# Replacements in a minibinder against the co-chaperone HscB

The target was the co-chaperone protein HscB homolog from Betaproteobacteria.

Target sequence: MPDHFSLFGLEPRFGLDNDLLIRAYRTVQSHVHPDRYAAAGSAEQRAALQWATLANEAYQVLSSPLRRAAYLCEQHGVPLTGESARSVPSDFLALQLEWRQTLEQIRGEHDWQRLEELRGEAVALYQQELRRLESKIDEERDFAAAAEGVHRLMFVEKFIKELETAGDDVRASPAT

Starting binder sequence: AMREFAEYNYKEFKKLKNKEDKRRFLRFILRVLSIYVDPEDAEKIEKLDDSDDEEELEELFEELVRKV

In silico complex, binder last:
């Protein structure tokens, strides 16, 4: 089976041009989309569906920076399951605790302003971790460190989603 | 990885018994290969006529699969 990058004629890098990816996806789909083979024989229809399915999966993975990085780590022998999936740096564990405590206070006080400040902090860290991932993968070729970065990114993304839920609760109980 | 996938489909082509089905499927394989070759080689695939025989299509496949 072709890997996701080769299916689109792309180099296996974390930094990729989203417009180039979209155009490559559309090119593949224009050759293999099942609508093109509606009147074809069953072998052609099956093969076209297989290619279209692979293209869709590859596009979904490569269009997400987090999934793209995870895919690159796996391709280099560092799957995000098992031991690497459980490794969280000690300094990041302290951040987890601090963020949890801050969010609990925000919820208890219905403090919309502090919620937005915390969200800004989480988003800034997310962007920083994305830049670190690009360096680890594309410049340093350090996939063990990249996998750790993917785990950090997953945590920050999860926390940002929790902040969105907290935002809904805070807005539902406006305090003066 | 693209060459291996193309060769897998070529083996599936060889299992077909109906001459028309074989020709249609090999044309499909060639059209997918056209995505991954230079524009000059892709043009050879665009110039294929429905009357091209299986041997001519197989020769083109062998030429192009080496370039993928």

All structures and binding outcomes here were predicted by computation, and none was measured.

Mutant 1. With F25→A, I35→L and Y36→F in the binder's second helix, the modelled interface deteriorated. In the starting design, F25 lay against target A43, E44 and A47, and I35 against target V28 and H31. Y36 touched target L7 and W51 and hydrogen-bonded to the L7 backbone. The mutant could not be placed reliably. Losing the F25 ring or the Y36 hydroxyl may have mattered, but the effects were not separable.

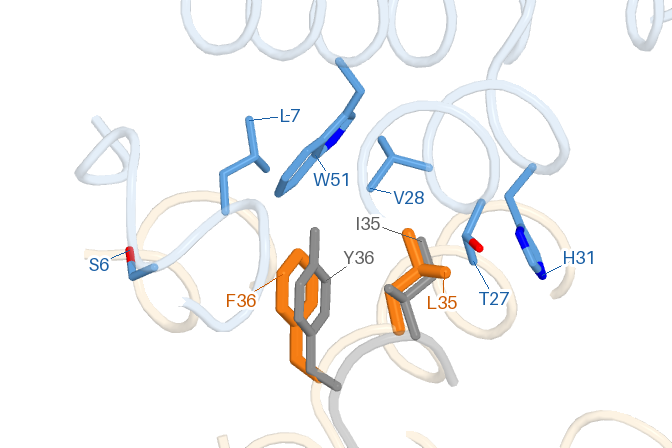
Y36→F and I35→L near target L7, V28, H31 and W51, with old side chains gray, new ones orange and target residues blue. Here and below, any dashes link polar atoms that lie close in one sampled model; the discussion ignores those that don't recur across predictions.

Mutant 2. Y36→W, paired with V37→L in the adjoining loop, was predicted to bind more weakly than the starting design. Binder V37 had made no consistent target contact, whereas Y36 had engaged target L7 and W51. No dependable binding geometry emerged to show which replacement was responsible.

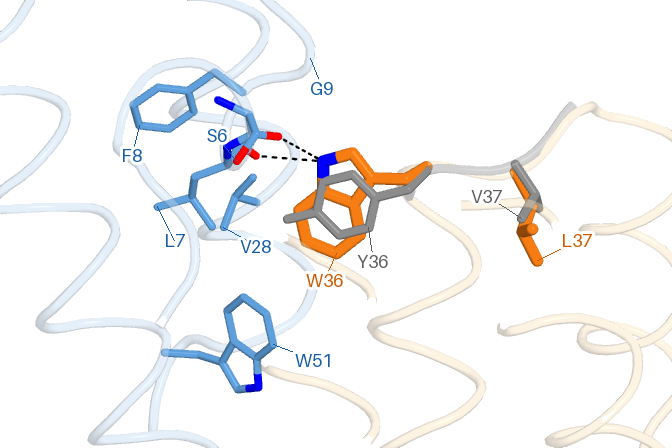
Y36→W and V37→L beside target S6, L7, F8 and W51.

Mutant 3. The combination M2→T, F25→V and F28→R was expected to be a much weaker binder. M2, in the binder's first helix, had touched target P2 and W51, while F28 had rested among target Y37, A47, A48 and W51. The mutant's placement was uncertain. Putting a charge on that largely nonpolar patch while shrinking two other contact residues was a plausible cause.

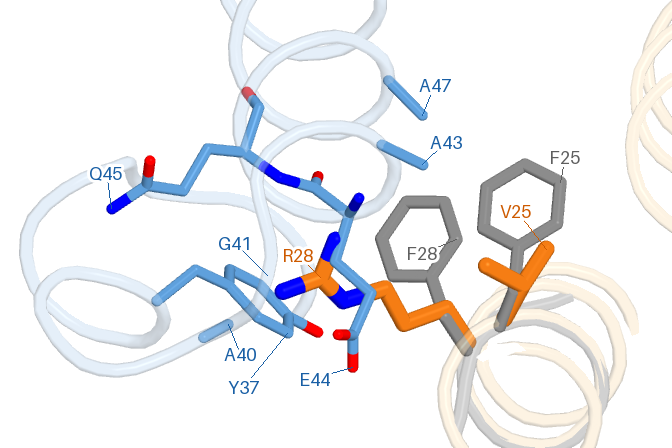
F28→R and F25→V, overlaid on the earlier design's pose, with target Y37, A43, E44 and A47.

Mutant 4. After F5→Y and F28→H, the modelled interface deteriorated sharply, leaving the starting design as the incumbent. Binder F5 had reached from the first helix to target M1, P2, Q50, W51 and L54. Both replacements put more polar rings at mostly hydrophobic contacts, which may have been costly, although no trustworthy complex was available to check.

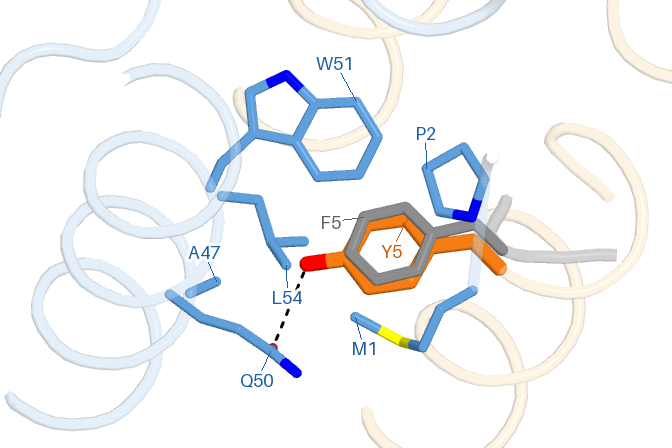
F5→Y among target M1, P2, Q50, W51 and L54.

Mutant 5. M2→I, A6→N and Y36→W gave a design predicted to bind far more tightly, and all three passed into the new incumbent. Binder I2 kept target P2 and exchanged W51 for S6 and L7. N6 met target W51, where alanine had made no lasting contact. W36 kept both the hydrogen bond to the target L7 backbone, which an indole NH can donate, and the contact with W51. Elsewhere, the binder's F25 backbone gained a hydrogen bond to target E44, F28 traded target W51 for E44, and binder V32 reached target V32. No single replacement could be credited. Since Y36→W had also appeared in mutant 2, the accompanying changes evidently mattered.

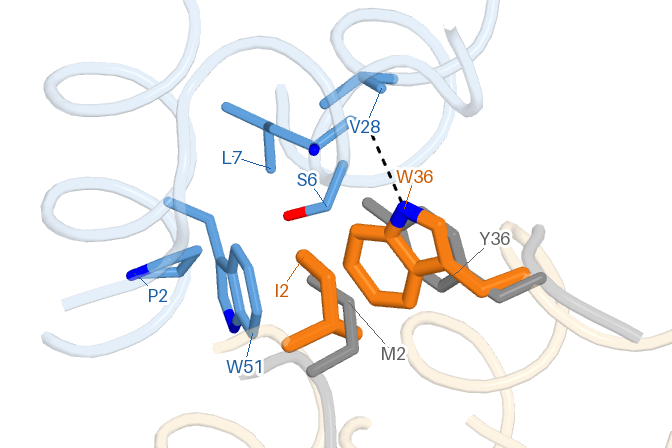
M2→I and Y36→W with target P2, S6, L7 and W51.

Mutant 6. The pair E12→Q and R31→K was predicted to bind much more weakly than the new incumbent. Binder position 12, in the first helix, had no regular target partner before or after. Lysine at 31, like arginine, left a positive charge near target R36. These contacts did not explain the loss.

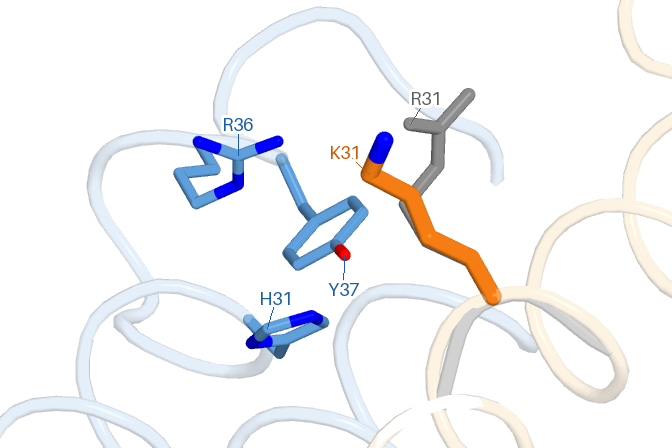
R31→K near target H31, R36 and Y37.

Mutant 7. L16→I alone made the modelled interface deteriorate greatly. This binder loop residue had touched target A43, and with isoleucine the binder found no convincing position. Branching closer to the backbone might have disturbed the loop, but the old contact hardly accounted for so large an effect.

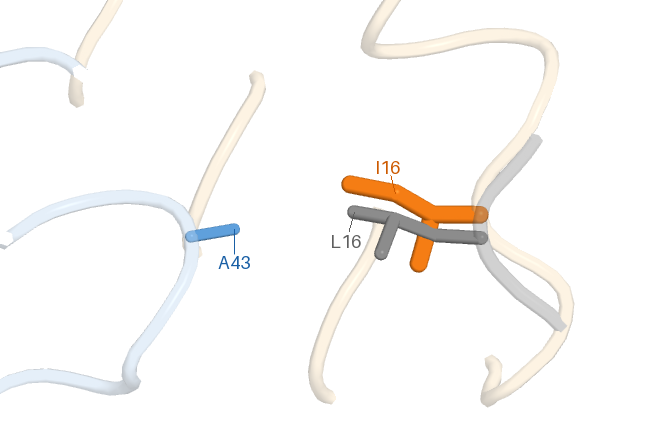
L16→I next to target A43.

Mutant 8. With F25→Y, the design was expected to be a far weaker binder. F25 had covered target A43, E44 and A47, with its backbone hydrogen-bonded to E44. The new complex was too uncertain to read. Since only a hydroxyl was added, the site probably lacked room or a polar partner for it.

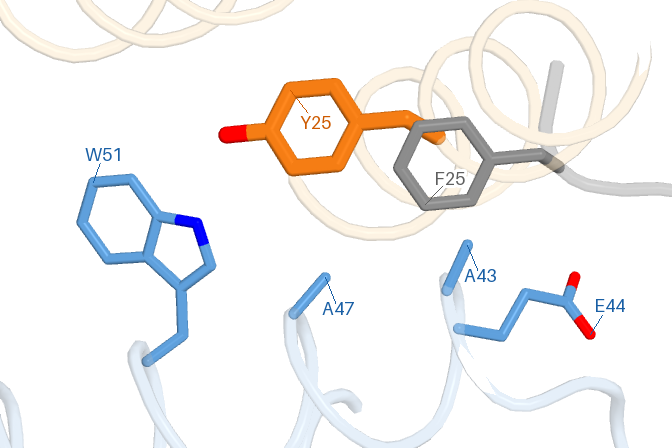
F25→Y with target A43, E44, A47 and W51.

Mutant 9. V32→I in the binder's second helix led to much weaker predicted binding. Isoleucine still touched target W51 but met target H31 in place of target V32, and binder N6 lost its contact with W51. The extra carbon seemed to shift a closely fitted part of the interface.

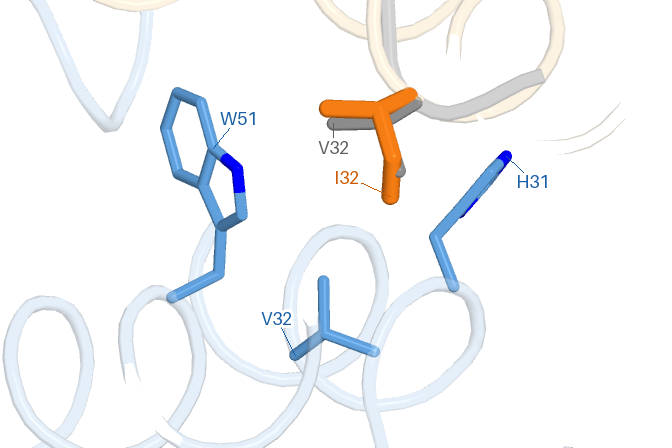
Binder V32→I beside target H31, V32 and W51.

Mutant 10. Under I2→V and F28→Y, the modelled interface deteriorated severely. The shorter V2 retained target S6 but lost P2 and L7. Y28 kept target Y37, E44, A47 and A48 and added a hydrogen bond to the A48 backbone. That bond apparently did not make up for the lost packing at position 2, the cost of burying a hydroxyl, or both.

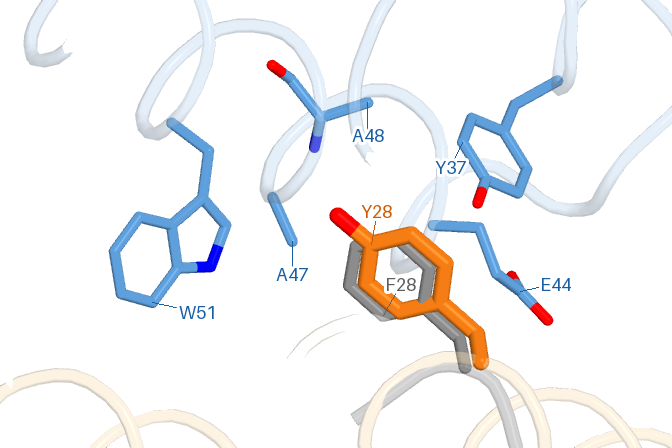
F28→Y among target Y37, E44, A47 and A48.

Mutant 11. R31→F with D38→S was expected to be a stronger binder, and both replacements were carried forward. Binder R31 had sat near the like-charged target R36, whereas F31 lay against target H31 and R36. Loop position 38 had no persistent target contact in either form. Exchanging repulsion for aromatic packing was the likelier explanation, although neither replacement was tested alone.

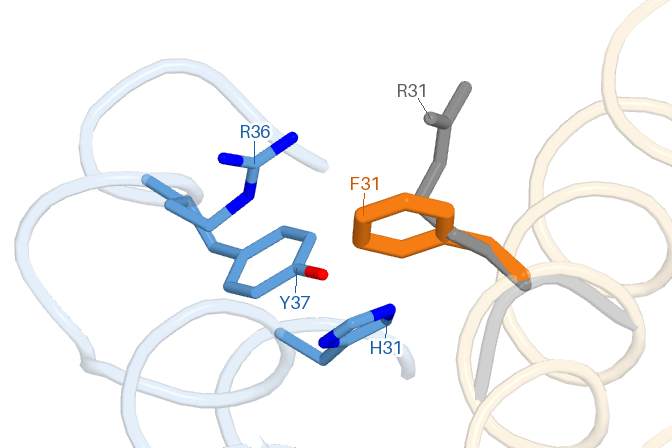
R31→F with target H31, R36 and Y37.

Mutant 12. Combining F5→D, F31→A and V32→I produced a design predicted to bind far more weakly, with no reliable placement. In the incumbent, F5 had touched target M1, P2, W51 and L54, so aspartate brought charge to a hydrophobic surface. Alanine removed the ring that had met target H31 and R36, and V32→I had already fared badly alone. Any of the three could have contributed.

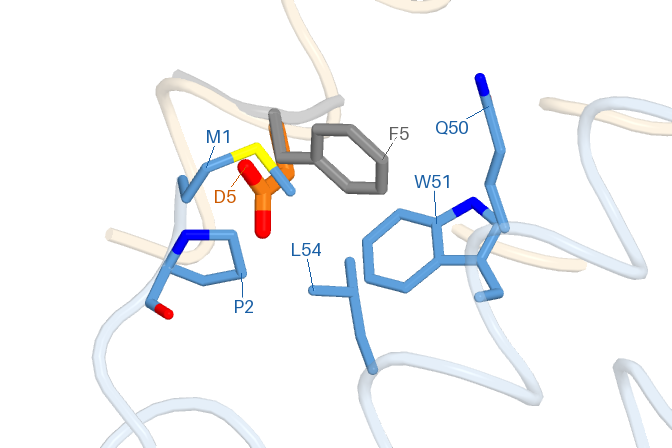
F5→D, superimposed on the earlier design's pose, near target M1, P2, W51 and L54.

Mutant 13. With F5→W, F25→H and S34→D, the modelled interface deteriorated steeply, and the binder's position became uncertain. Tryptophan added bulk beside target W51, and histidine brought polarity to target A43 and A47. Aspartate put a charge where binder S34 had only grazed target H31. Their separate effects remained unresolved.

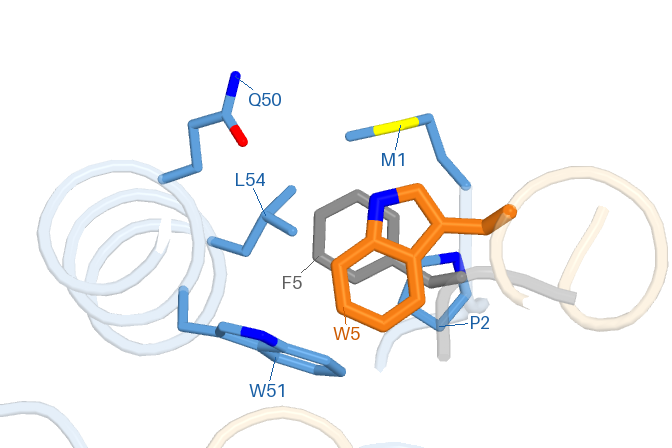
F5→W, overlaid on the earlier design's pose, with target M1, P2, W51 and L54.

Mutant 14. The single replacement F5→L was predicted to bind more tightly and became the incumbent. Leucine gave up target M1, P2 and L54, kept W51 and picked up Q50. One helical turn away, binder N9 gained a hydrogen bond to target R46. A smaller hydrophobic side chain may have let the first helix settle more favorably, despite touching less of the target itself.

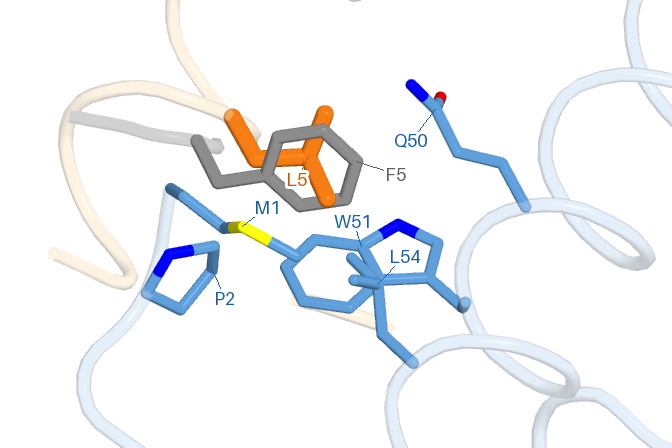
F5→L beside target M1, P2, Q50, W51 and L54.

Mutant 15. N9→L yielded what was expected to be a much weaker binder. Leucine could not form the side-chain hydrogen bonds open to asparagine, and no credible complex was obtained. This suggested that the link from binder N9 to target R46 was important.

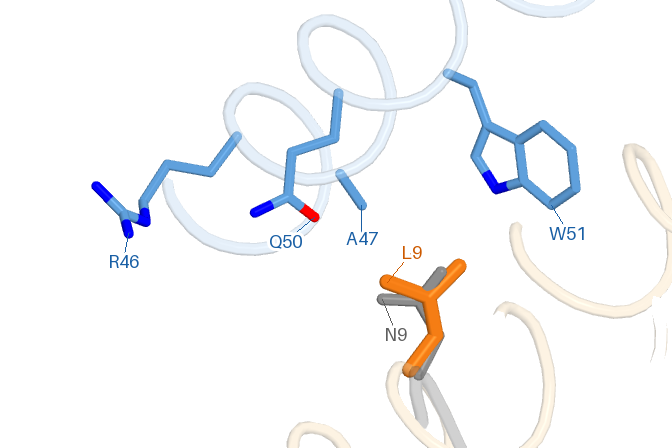
N9→L near target R46, A47, Q50 and W51.

Mutant 16. Following L5→D, the modelled interface deteriorated greatly. Binder L5 had leaned on target Q50 and W51, while the mutant had no well-defined bound position. A short, charged side chain was presumably costly to strip of water beside the target's indole ring, in keeping with mutant 12.

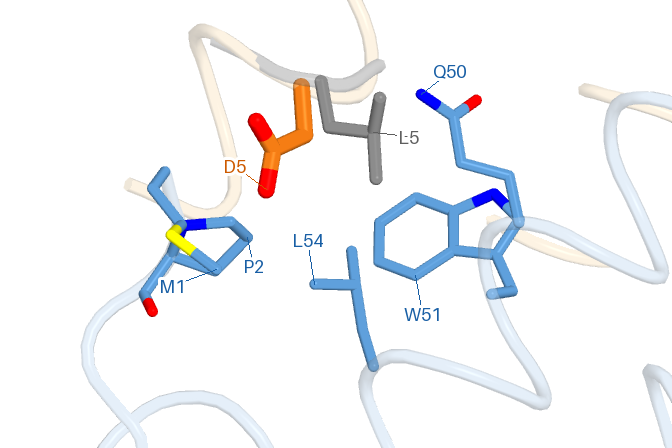
L5→D, superimposed on the earlier design's pose, with target Q50, W51 and L54.

The best design overall was mutant 14, predicted to bind far more tightly than the start and modelled with a confident interface. It carried M2→I, F5→L, A6→N, R31→F, Y36→W and D38→S.

Final binder sequence: AIRELNEYNYKEFKKLKNKEDKRRFLRFILFVLSIWVSPEDAEKIEKLDDSDDEEELEELFEELVRKV

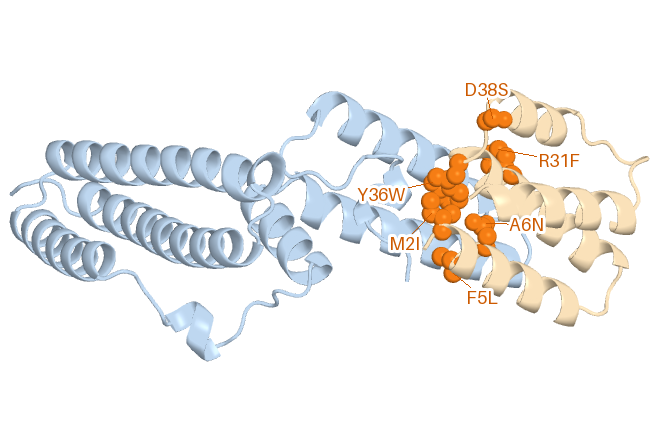
The whole final complex, with the target pale blue, the binder pale orange and side chains that differ from the start as orange spheres.

The predictions favored a closely fitted, mostly hydrophobic face across two binder helices, with L5, N6, V32 and W36 gathered around target W51. Leucine did better than phenylalanine at binder position 5, and valine better than isoleucine at 32. Phenylalanines at 25 and 28 suited the target's alanine-rich stretch from A43 to A48, and an uncharged ring at 31 appeared to suit target H31 and R36. Binder I2 covered target S6 and L7, and I35 covered target V28 and H31. The preferences at 2, 6, 28, 31, 35 and 36 rested only on combined replacements.

The favored polar contacts were an asparagine at binder position 9 for target R46 and an aromatic hydrogen-bond donor at 36 for the target L7 backbone. Target E44 was held by the binder's F25 backbone and by a salt bridge from R24, which was never varied. The predictions argued against aspartate at binder position 5, leucine at 9, isoleucine at 16 and a ring hydroxyl at 25, and less directly against polar groups at 28 and positive charge at 31.